# An antibody Fv against a Paraglaciecola toxin

The binder covers a charged helix, neighbouring strands with hydrophobic side chains, and part of the C-terminal loop of a toxin from Paraglaciecola sp. MB-3u-78, possibly one domain of a larger protein. All structures and effects on binding described here are computed, and none is measured.

Target: MKYKLHQEAIEDLKEIGRYTLKHHGKNQRNIYLQGINKHFESLADMPLMGRPRNEIKEGYYSSEYKKHVIFYLIQENFIEVLGVLHETMLPERHL

Starting Fv: VH: QVQLKESGPGLVAPSQSLSITCTVSGFSLTDYDVHWVRQPPGKGLEWLGVIYDDDDTKYNSALMSRVSISKDNSKSQVFLKMKSLQTDDTAMYYCARLDISRTYYEEYEEYWGQGTSVTVSS VL: QAVVTQESALTTSPGETVTLTCRSSTGAVGILHYANWVQEKPDHLFTGLIGGISNRFPGVPARFSGSLIGDKAALTITGAQTEDEAIYFCALRYNGQYVFGGGTKLTVL

Structure prediction before any mutation:
């Protein structure tokens, strides 16, 4: 199964890249972004490994990668990554 | 201390172009994004766009054919340009440092310029 | 283009709790919309209040809180004060763009 990035998720990855480059340097940015991308591939291979988040919106799933939480939808032939938020934004803090 | 200050033409004729300069102090444009927002008289706010610390830009899709944002990091200046002005482009124009990241936690800080008035009148 | 809707005006009294809301034309407001709240006082004085769902900016009084209530973003002022009389704007994020609401004029009598 493949993954597709929603435009919001693309913007999130750009923000993560800018922040990581500024605070941790180019090597750490590349390692972190590559790790996130590998996690997207893992989610595409095993979409149900994430946590259902129907309390937020029906059909939503989430999965953690280090300091971030990935939100996604499971489609017939791919997963759609909706966003990549910092863990401090987890819905449990607001629900 | 963080400050932003807009400087613009005041009065512009219809169909002409607008140029506004935002001069910043107390921070580096290589460290922070700068947004442009306008407020028509007696109305709410309209986000125009952003220039990121890495020079990438994002625009309000309703206006993107007419708006461009650029900057000169060494002069601490951000530039708003709009073309084909009409009377409904009359507004207060603001530059602002809006810290609205959802991907990293840091101390949130928000700074607005005082605004510059632009009137589009024939 | 998305439309963000706020109450046009609300009236409260000192010491009362008041809640301002922010609705999206695209559906329920969620964590991905990253609601922001900004206060405008006379002479175009803008002050950021809340970033993200609930993160108060430095120097913002604790009586201001942000949340999601039902399908809307909300700004709650617990124990309103006379200096809280202002116009309050919310902004929601859509595909890396920001859409402001029309603003709520809060009167404190």
């Amino acid at each position: 199964m493949k993954y597709k990035l929603h435009q919001e998720a693309i913007e999130d990855l750009k923000e993560i890249g800018r922040y990581t480059l500024k605070h941790h340097g180019k090597n750490q940015r590349n390692i972190y972004l590559q790790g996130i991308n590998k996690h997207f591939e893992s989610l595409a291979d095993m979409p149900l490994m994430g946590r259902p988040r129907n309390e937020i919106k029906e059909g939503y799933y989430s999965s953690e990668y280090k300091k971030h939480v990935i939100f996604y939808l499971i489609q017939e032939n791919f997963i759609e990554v909706l966003g990549v938020l910092h863990e401090t934004m987890l819905p449990e803090r607001h629900l | 201390q963080v400050q932003l200050k807009e400087s613009g033409p005041g009065l512009v004729a219809p169909s002409q172009s607008l140029s506004i300069t935002c001069t910043v102090s107390g921070f580096s444009l290589t460290d922070y994004d700068v947004h442009w927002v306008r407020q028509p008289p007696g109305k709410g706010l309209e986000w125009l766009g952003v220039i990121y610390d890495d020079d990438d830009t994002k625009y309000n899709s309703a206006l993107m054919s007419r708006v461009s944002i650029s900057k000169d990091n060494s002069k601490s200046q951000v530039f708003l340009k709009m073309k084909s002005l009409q009377t409904d482009d009359t507004a207060m124009y603001y530059c602002a440092r809006l810290d609205i990241s959802r991907t990293y936690y840091e101390e949130y800080e928000e700074y607005w310029g005082q605004g510059t008035s632009v009137t589009v009148s024939s | 283009q998305a439309v963000v809707t706020q109450e046009s005006a609300l009236t409260t009294s000192p010491g009362e709790t008041v809640t301002l809301t922010c609705r999206s034309s695209t559906g329920a407001v969620g964590i991905l919309h990253y609601a922001n709240w900004v206060q405008e006082k006379p002479d175009h004085l803008f002050t950021g209040l809340i970033g993200g769902i609930s993160n108060r900016f430095p120097g913002v009084p604790a009586r201001f809180s942000g949340s999601l209530i039902g399908d809307k973003a909300a700004l709650t002022i617990t124990g309103a004060q006379t200096e809280d009389e202002a116009i309050y704007f919310c902004a929601l994020r859509y595909n890396g763009q920001y859409v402001f609401g029309g603003g709520t004029k809060l009167t404190v009598l």

Numbering is sequential along each chain. Binder residues are marked heavy or light; all others belong to the target.

The target helix presents acidic Glu8, Glu11, Asp12 and Glu15 alongside basic Lys14, Arg18 and Lys22. At the start, CDR-H3 and CDR-L3 meet the acidic patch, CDR-H2 faces Arg18, and CDR-L1 lies against Leu82, Leu85 and Met89. Each step is compared with the parent sequence, the best design up to that point.

## 1. Heavy 103 and 106, light 31

Heavy T103I and E106G in CDR-H3, with light I31R in CDR-L1, rank far lower, and the parent stays. No reliable bound arrangement emerges, so the cause can only be inferred. Isoleucine lacks the hydroxyl that lets heavy Thr103 hydrogen-bond to Glu15, glycine may loosen the loop, and arginine puts charge where light Ile31 rests on Leu85 and Met89.

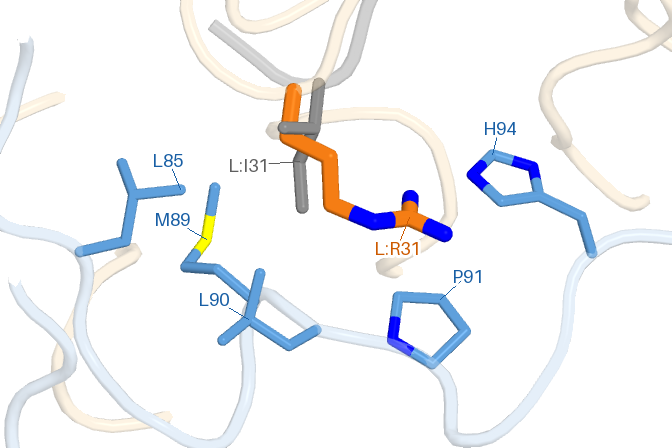
Light I31R beside target Leu85, Met89, Leu90, Pro91 and His94, with the old side chain gray, the new one orange and target residues blue. Throughout, dashed lines are the polar contacts of just the one model drawn; only those that persist from model to model count as bonds in the text.

## 2. Heavy 56, light 95 and 96

The modelled interaction gets weaker with heavy D56W in CDR-H2 and light N95T and G96K in CDR-L3, which are dropped. Light 95 still touches Gln7 but loses its backbone hydrogen bond to Glu8. Light Lys96 meets Gln7 without pairing with the nearby glutamates, and heavy Trp56 only grazes Arg18, so the added bulk seems to gain little.

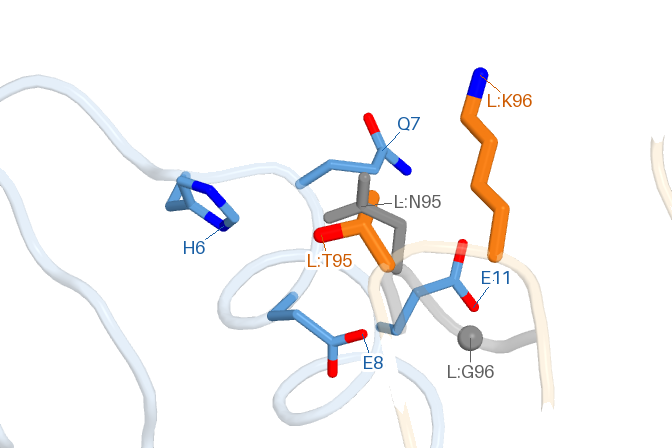
Light N95T and G96K with target His6, Gln7, Glu8 and Glu11.

## 3. Heavy 101, light 55

Heavy S101V in CDR-H3 and light N55D in CDR-L2 are predicted to be severely damaging and are discarded. Both original residues sit at the fringe near Met89, with heavy Ser101 also brushing Glu15. The variant cannot be placed with confidence, and such faint contacts do not explain the loss.

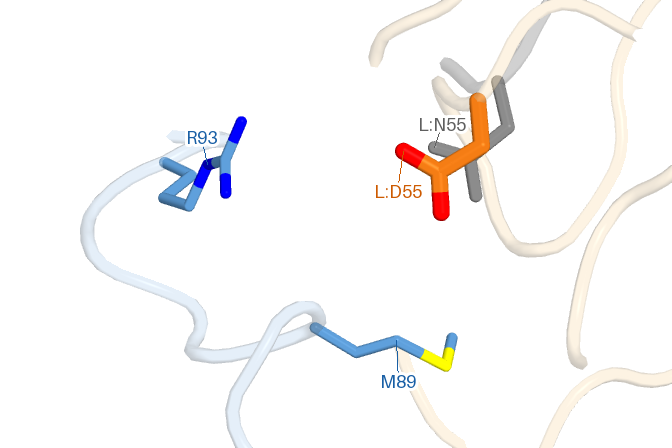
Light N55D near target Met89 and Arg93.

## 4. Heavy 52, 58 and 101

Heavy Y52Q and K58R in CDR-H2, with heavy S101K, leave the ranking about level, so the parent stands. Heavy Gln52 adds hydrogen bonds to Lys14 and Arg18, and heavy Arg58 preserves the salt bridge to Glu11. However, heavy Arg58 approaches Lys14, and heavy Lys101, lying against Glu15, nears Arg18. Repulsion between like charges may offset the gains.

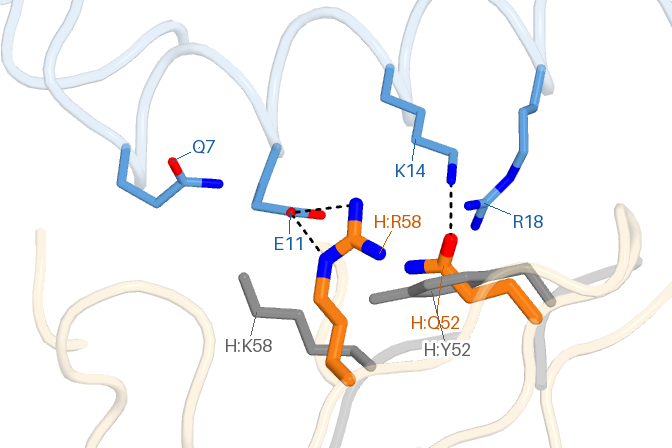
Heavy K58R and Y52Q with target Gln7, Glu11, Lys14 and Arg18.

## 5. Heavy 104, light 93 and 95

Heavy Y104T in CDR-H3 with light R93H and N95Y in CDR-L3 ranks lower and is not kept. Light Arg93 forms salt bridges with Glu8, Asp12 and Glu15, whereas the shorter, mostly neutral histidine scarcely reaches Glu8. This is the likeliest cost, since heavy Thr104 still meets Tyr19 and light Tyr95 keeps the backbone bond to Glu8.

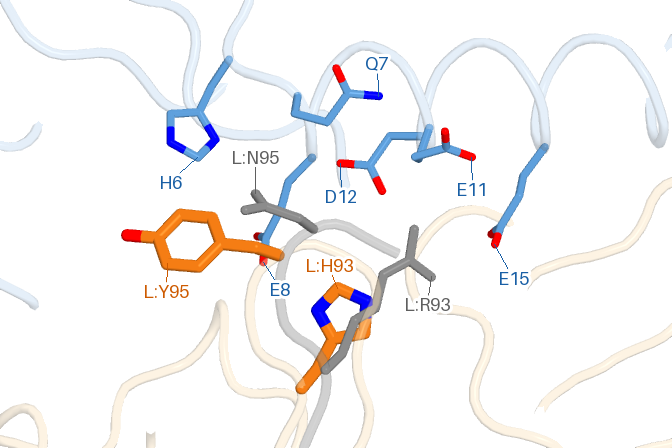
Light N95Y and R93H facing target His6, Gln7, Glu8, Glu11, Asp12 and Glu15.

## 6. Heavy 101, light 94

Heavy S101R with light Y94S in CDR-L3 is predicted to be advantageous, and both enter the parent sequence. The long arginine lies against Glu15, and the backbones of heavy Arg102 and Thr103 gain hydrogen bonds to that glutamate. Light 94 remains marginal to Glu8. Better seating of CDR-H3 is plausible, though neither replacement is tested alone.

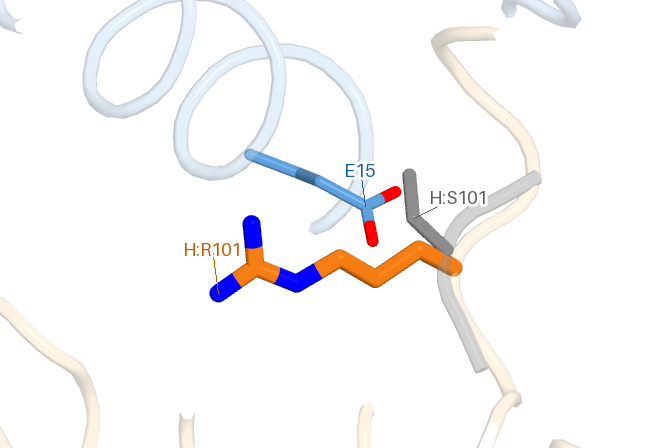
Heavy S101R beside target Glu15.

## 7. Heavy 31 and 54

With heavy D31K in CDR-H1 and D54Y in CDR-H2, the design ranks lower and the parent is retained. Heavy 31 keeps its backbone bond to Lys22, and heavy Tyr54 hydrogen-bonds to Arg18, but the CDR-H3 backbone bonds to Glu15 disappear. Removing acids opposite this basic patch probably worsens the charge match.

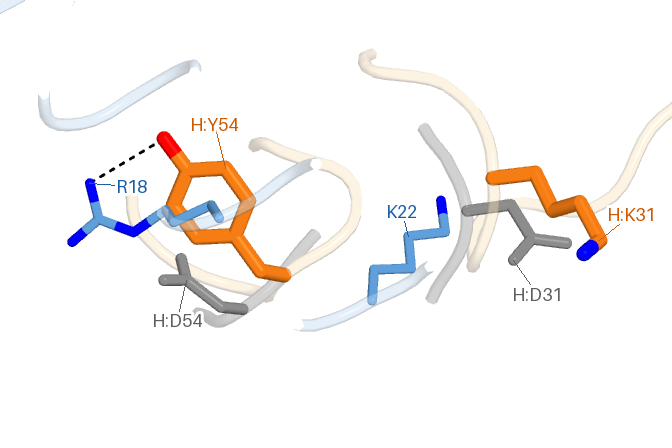
Heavy D54Y and D31K with target Arg18 and Lys22.

## 8. Heavy 54, light 32

Pairing heavy D54Y with light L32Y in CDR-L1 weakens the modelled interaction, and both are dropped. Light Leu32 nestles among Phe71, Leu82 and Leu85. Tyrosine keeps Leu82 but otherwise turns to His6 and Glu8, suggesting a poor fit to this hydrophobic patch. Heavy Tyr54 still touches Arg18, while heavy Tyr52 loses that contact.

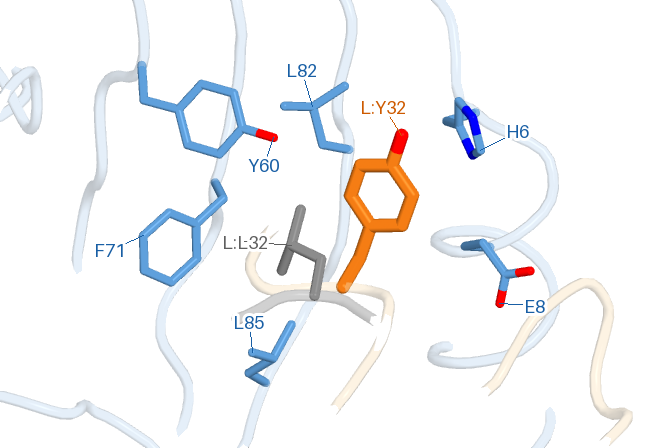
Light L32Y among target His6, Glu8, Tyr60, Phe71, Leu82 and Leu85.

## 9. Light 31 and 34

Light I31R and Y34I, both in CDR-L1, are predicted to be tolerated, without a gain that would change the parent. Light 31 trades nonpolar contact with Ile56, Leu85, Leu90 and Pro91 for a salt bridge to Glu92, and light 34 leaves Met89. Arginine can thus be accommodated here, so it may not be the main problem in step 1.

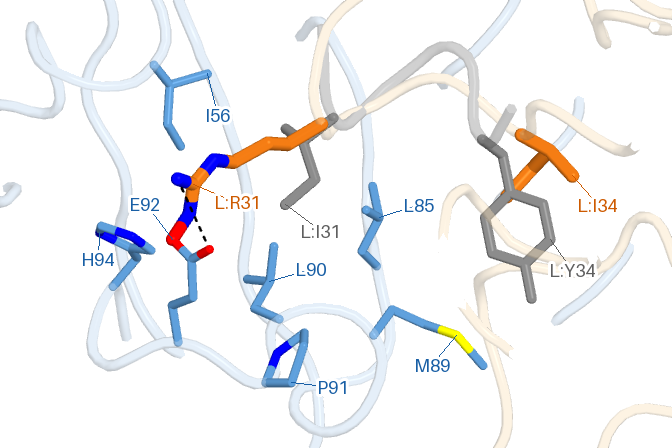
Light I31R and Y34I with target Ile56, Leu85, Met89, Leu90, Pro91 and Glu92.

## 10. Heavy 54 and 105, light 96

Heavy D54Y, heavy Y105Q in CDR-H3 and light G96Y together rank below the parent, which stays. Heavy Gln105 keeps Thr88 but loses Met89, light Tyr96 reaches Gln7, and the CDR-H3 backbone again releases Glu15. Every set containing heavy D54Y has fared worse, making it a suspect, though it always has company.

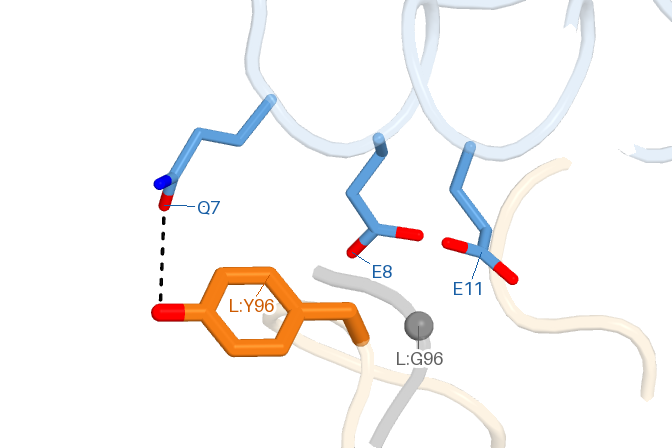
Light G96Y near target Gln7, Glu8 and Glu11.

## 11. Heavy 54 and 106, light 95

Heavy D54R and E106R with light N95L are predicted to be damaging and are not adopted. Heavy Arg54 moves from Arg18 to Leu21, as charge repulsion would suggest, and heavy Arg106 finds no stable partner. Light Leu95 exchanges contact with Gln7 for a backbone bond to Glu8. Heavy Asp31 and Asp56 gain salt bridges to Lys22 and Arg18, but CDR-H3 loses backbone bonds to Glu15.

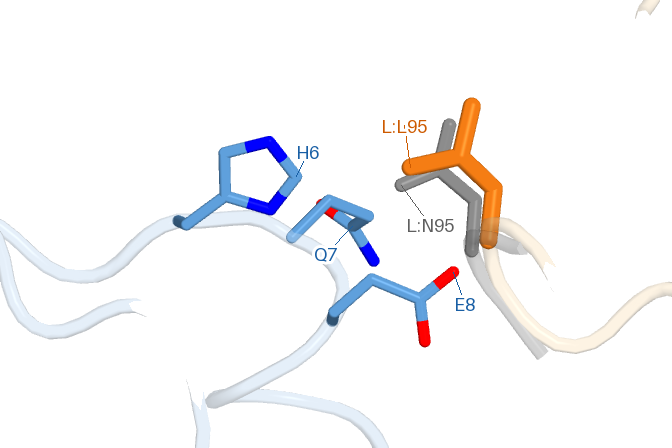
Light N95L beside target His6, Gln7 and Glu8.

## 12. Light 31 and 34

The modelled interaction gets stronger with light I31E and Y34S, and this variant becomes the parent sequence. Light Glu31 retains only the contact with Ile56, and light Ser34 gives up Met89. These losses do not explain the gain, but they suggest that neither position needs a large hydrophobic side chain.

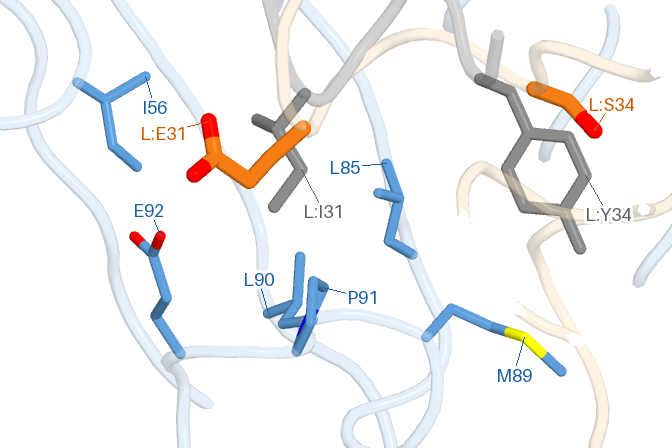
Light I31E and Y34S with target Ile56, Leu85, Met89, Leu90, Pro91 and Glu92.

## 13. Heavy 52 and 108

Heavy Y52D in CDR-H2 and Y108E in CDR-H3 rank about level with the parent, which is kept. Heavy Asp52 replaces ring contact with a salt bridge to Arg18, joined by heavy Asp53, while heavy Asp56 pairs with Lys14. Heavy 108 leaves Met89, and the CDR-H3 backbone bonds to Glu15 lapse, perhaps cancelling the better charge match.

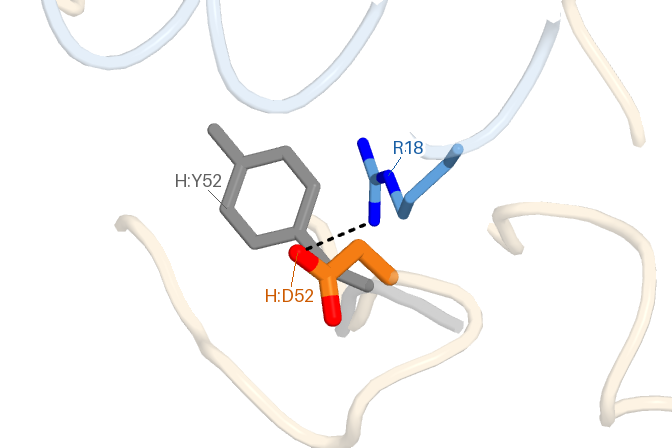
Heavy Y52D beside target Arg18, with the old binder laid onto the new pose.

## 14. Heavy 101 and 104

Heavy R101E and Y104N, both in CDR-H3, make little predicted difference and are not carried forward. Heavy Glu101 sits against Glu15 despite their like charges, and heavy Asn104 keeps Tyr19 but loses Glu15. This tolerance argues against a simple need for positive charge at heavy 101.

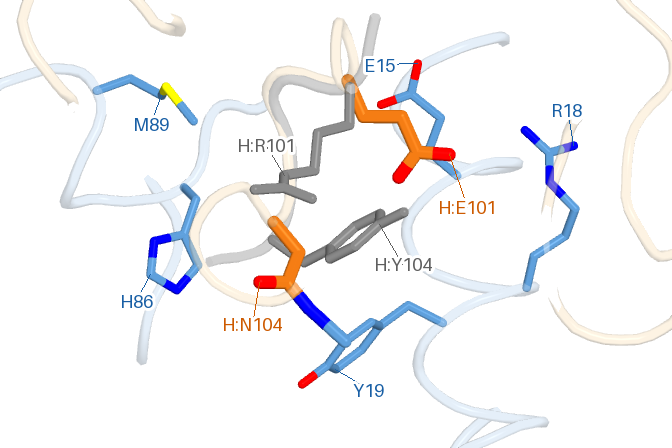
Heavy Y104N and R101E with target Glu15, Arg18, Tyr19, His86 and Met89.

## 15. Heavy 52, 102 and 103

Heavy Y52H, with heavy R102K and T103H in CDR-H3, ranks lower, leaving the parent in place. Heavy His52 hydrogen-bonds to Arg18, heavy Lys102 pairs with Glu8 and Asp12, and heavy His103 extends to Val84 and Leu85. Yet the loop's backbone bonds to Glu15, His68 and His86 are lost. The original arginine and compact threonine may seat the main chain better.

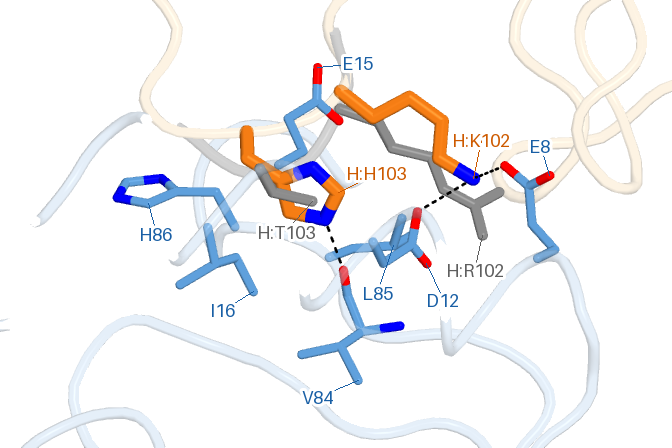
Heavy T103H and R102K among target Glu8, Asp12, Glu15, Ile16, Val84, Leu85 and His86.

## 16. Heavy 52, 105 and 108

Heavy Y52D, Y105P and Y108E rank higher, and all three are carried forward. Heavy Pro105 rests on His86, where the tyrosine met Thr88. Heavy Asp52 and Glu108 have no lasting target contact, while heavy Asp33 and Asp53 pair with Arg18. Only the proline separates this variant from step 13, so it accounts for the gain in this background, perhaps by stiffening CDR-H3.

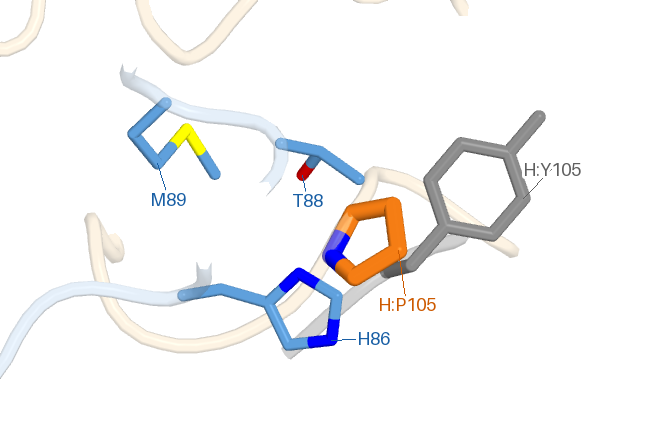
Heavy Y105P with target His86, Thr88 and Met89.

## What the target asks of a binder

The best design combines heavy Y52D, S101R, Y105P and Y108E with light I31E, Y34S and Y94S. It ranks far above the start, and its interface is predicted with confidence.

Final Fv: VH: QVQLKESGPGLVAPSQSLSITCTVSGFSLTDYDVHWVRQPPGKGLEWLGVIDDDDDTKYNSALMSRVSISKDNSKSQVFLKMKSLQTDDTAMYYCARLDIRRTYPEEEEEYWGQGTSVTVSS VL: QAVVTQESALTTSPGETVTLTCRSSTGAVGELHSANWVQEKPDHLFTGLIGGISNRFPGVPARFSGSLIGDKAALTITGAQTEDEAIYFCALRSNGQYVFGGGTKLTVL

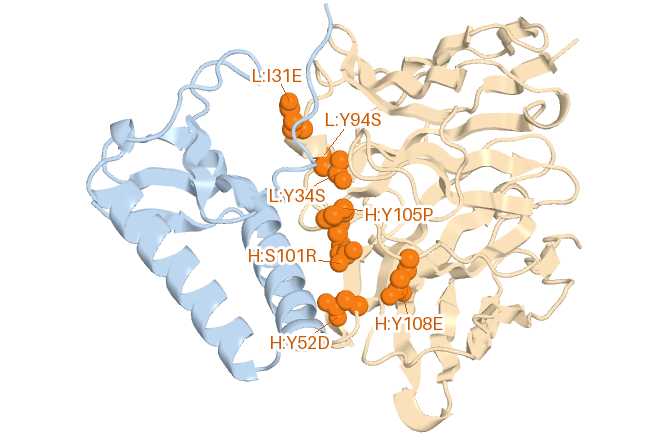
The final complex, with the target pale blue, the binder pale orange and side chains that differ from the start as orange spheres.

The predictions favor matching each part of the helix with opposite charge. Light Arg93 and heavy Arg102 and Lys58 serve the acidic patch, while heavy Asp33 and Asp53 meet Arg18 and heavy Asp56 meets Lys14. In CDR-H3, they favor small, polar heavy Thr103 against Asp12, Glu15 and Ile16, backbone bonds to His68 and His86, and proline at heavy 105.

Beside the helix, aliphatic light Leu32 suits the patch of Tyr60, Phe71, Leu82 and Leu85. The C-terminal loop accepts polar partners: in the final model, light Glu31 pairs with target Arg93, and the backbone at light framework positions 68 and 70 bonds to His94.

The predictions disfavor sets that remove the acid at heavy 54, enlarge heavy 103 or light 32, replace heavy Arg102 or light Arg93, or alter light Asn95 or Gly96. These cautions rest on combined replacements, so each one's share is uncertain. Extra side-chain contacts are best treated warily when they come at the expense of CDR-H3 backbone bonds.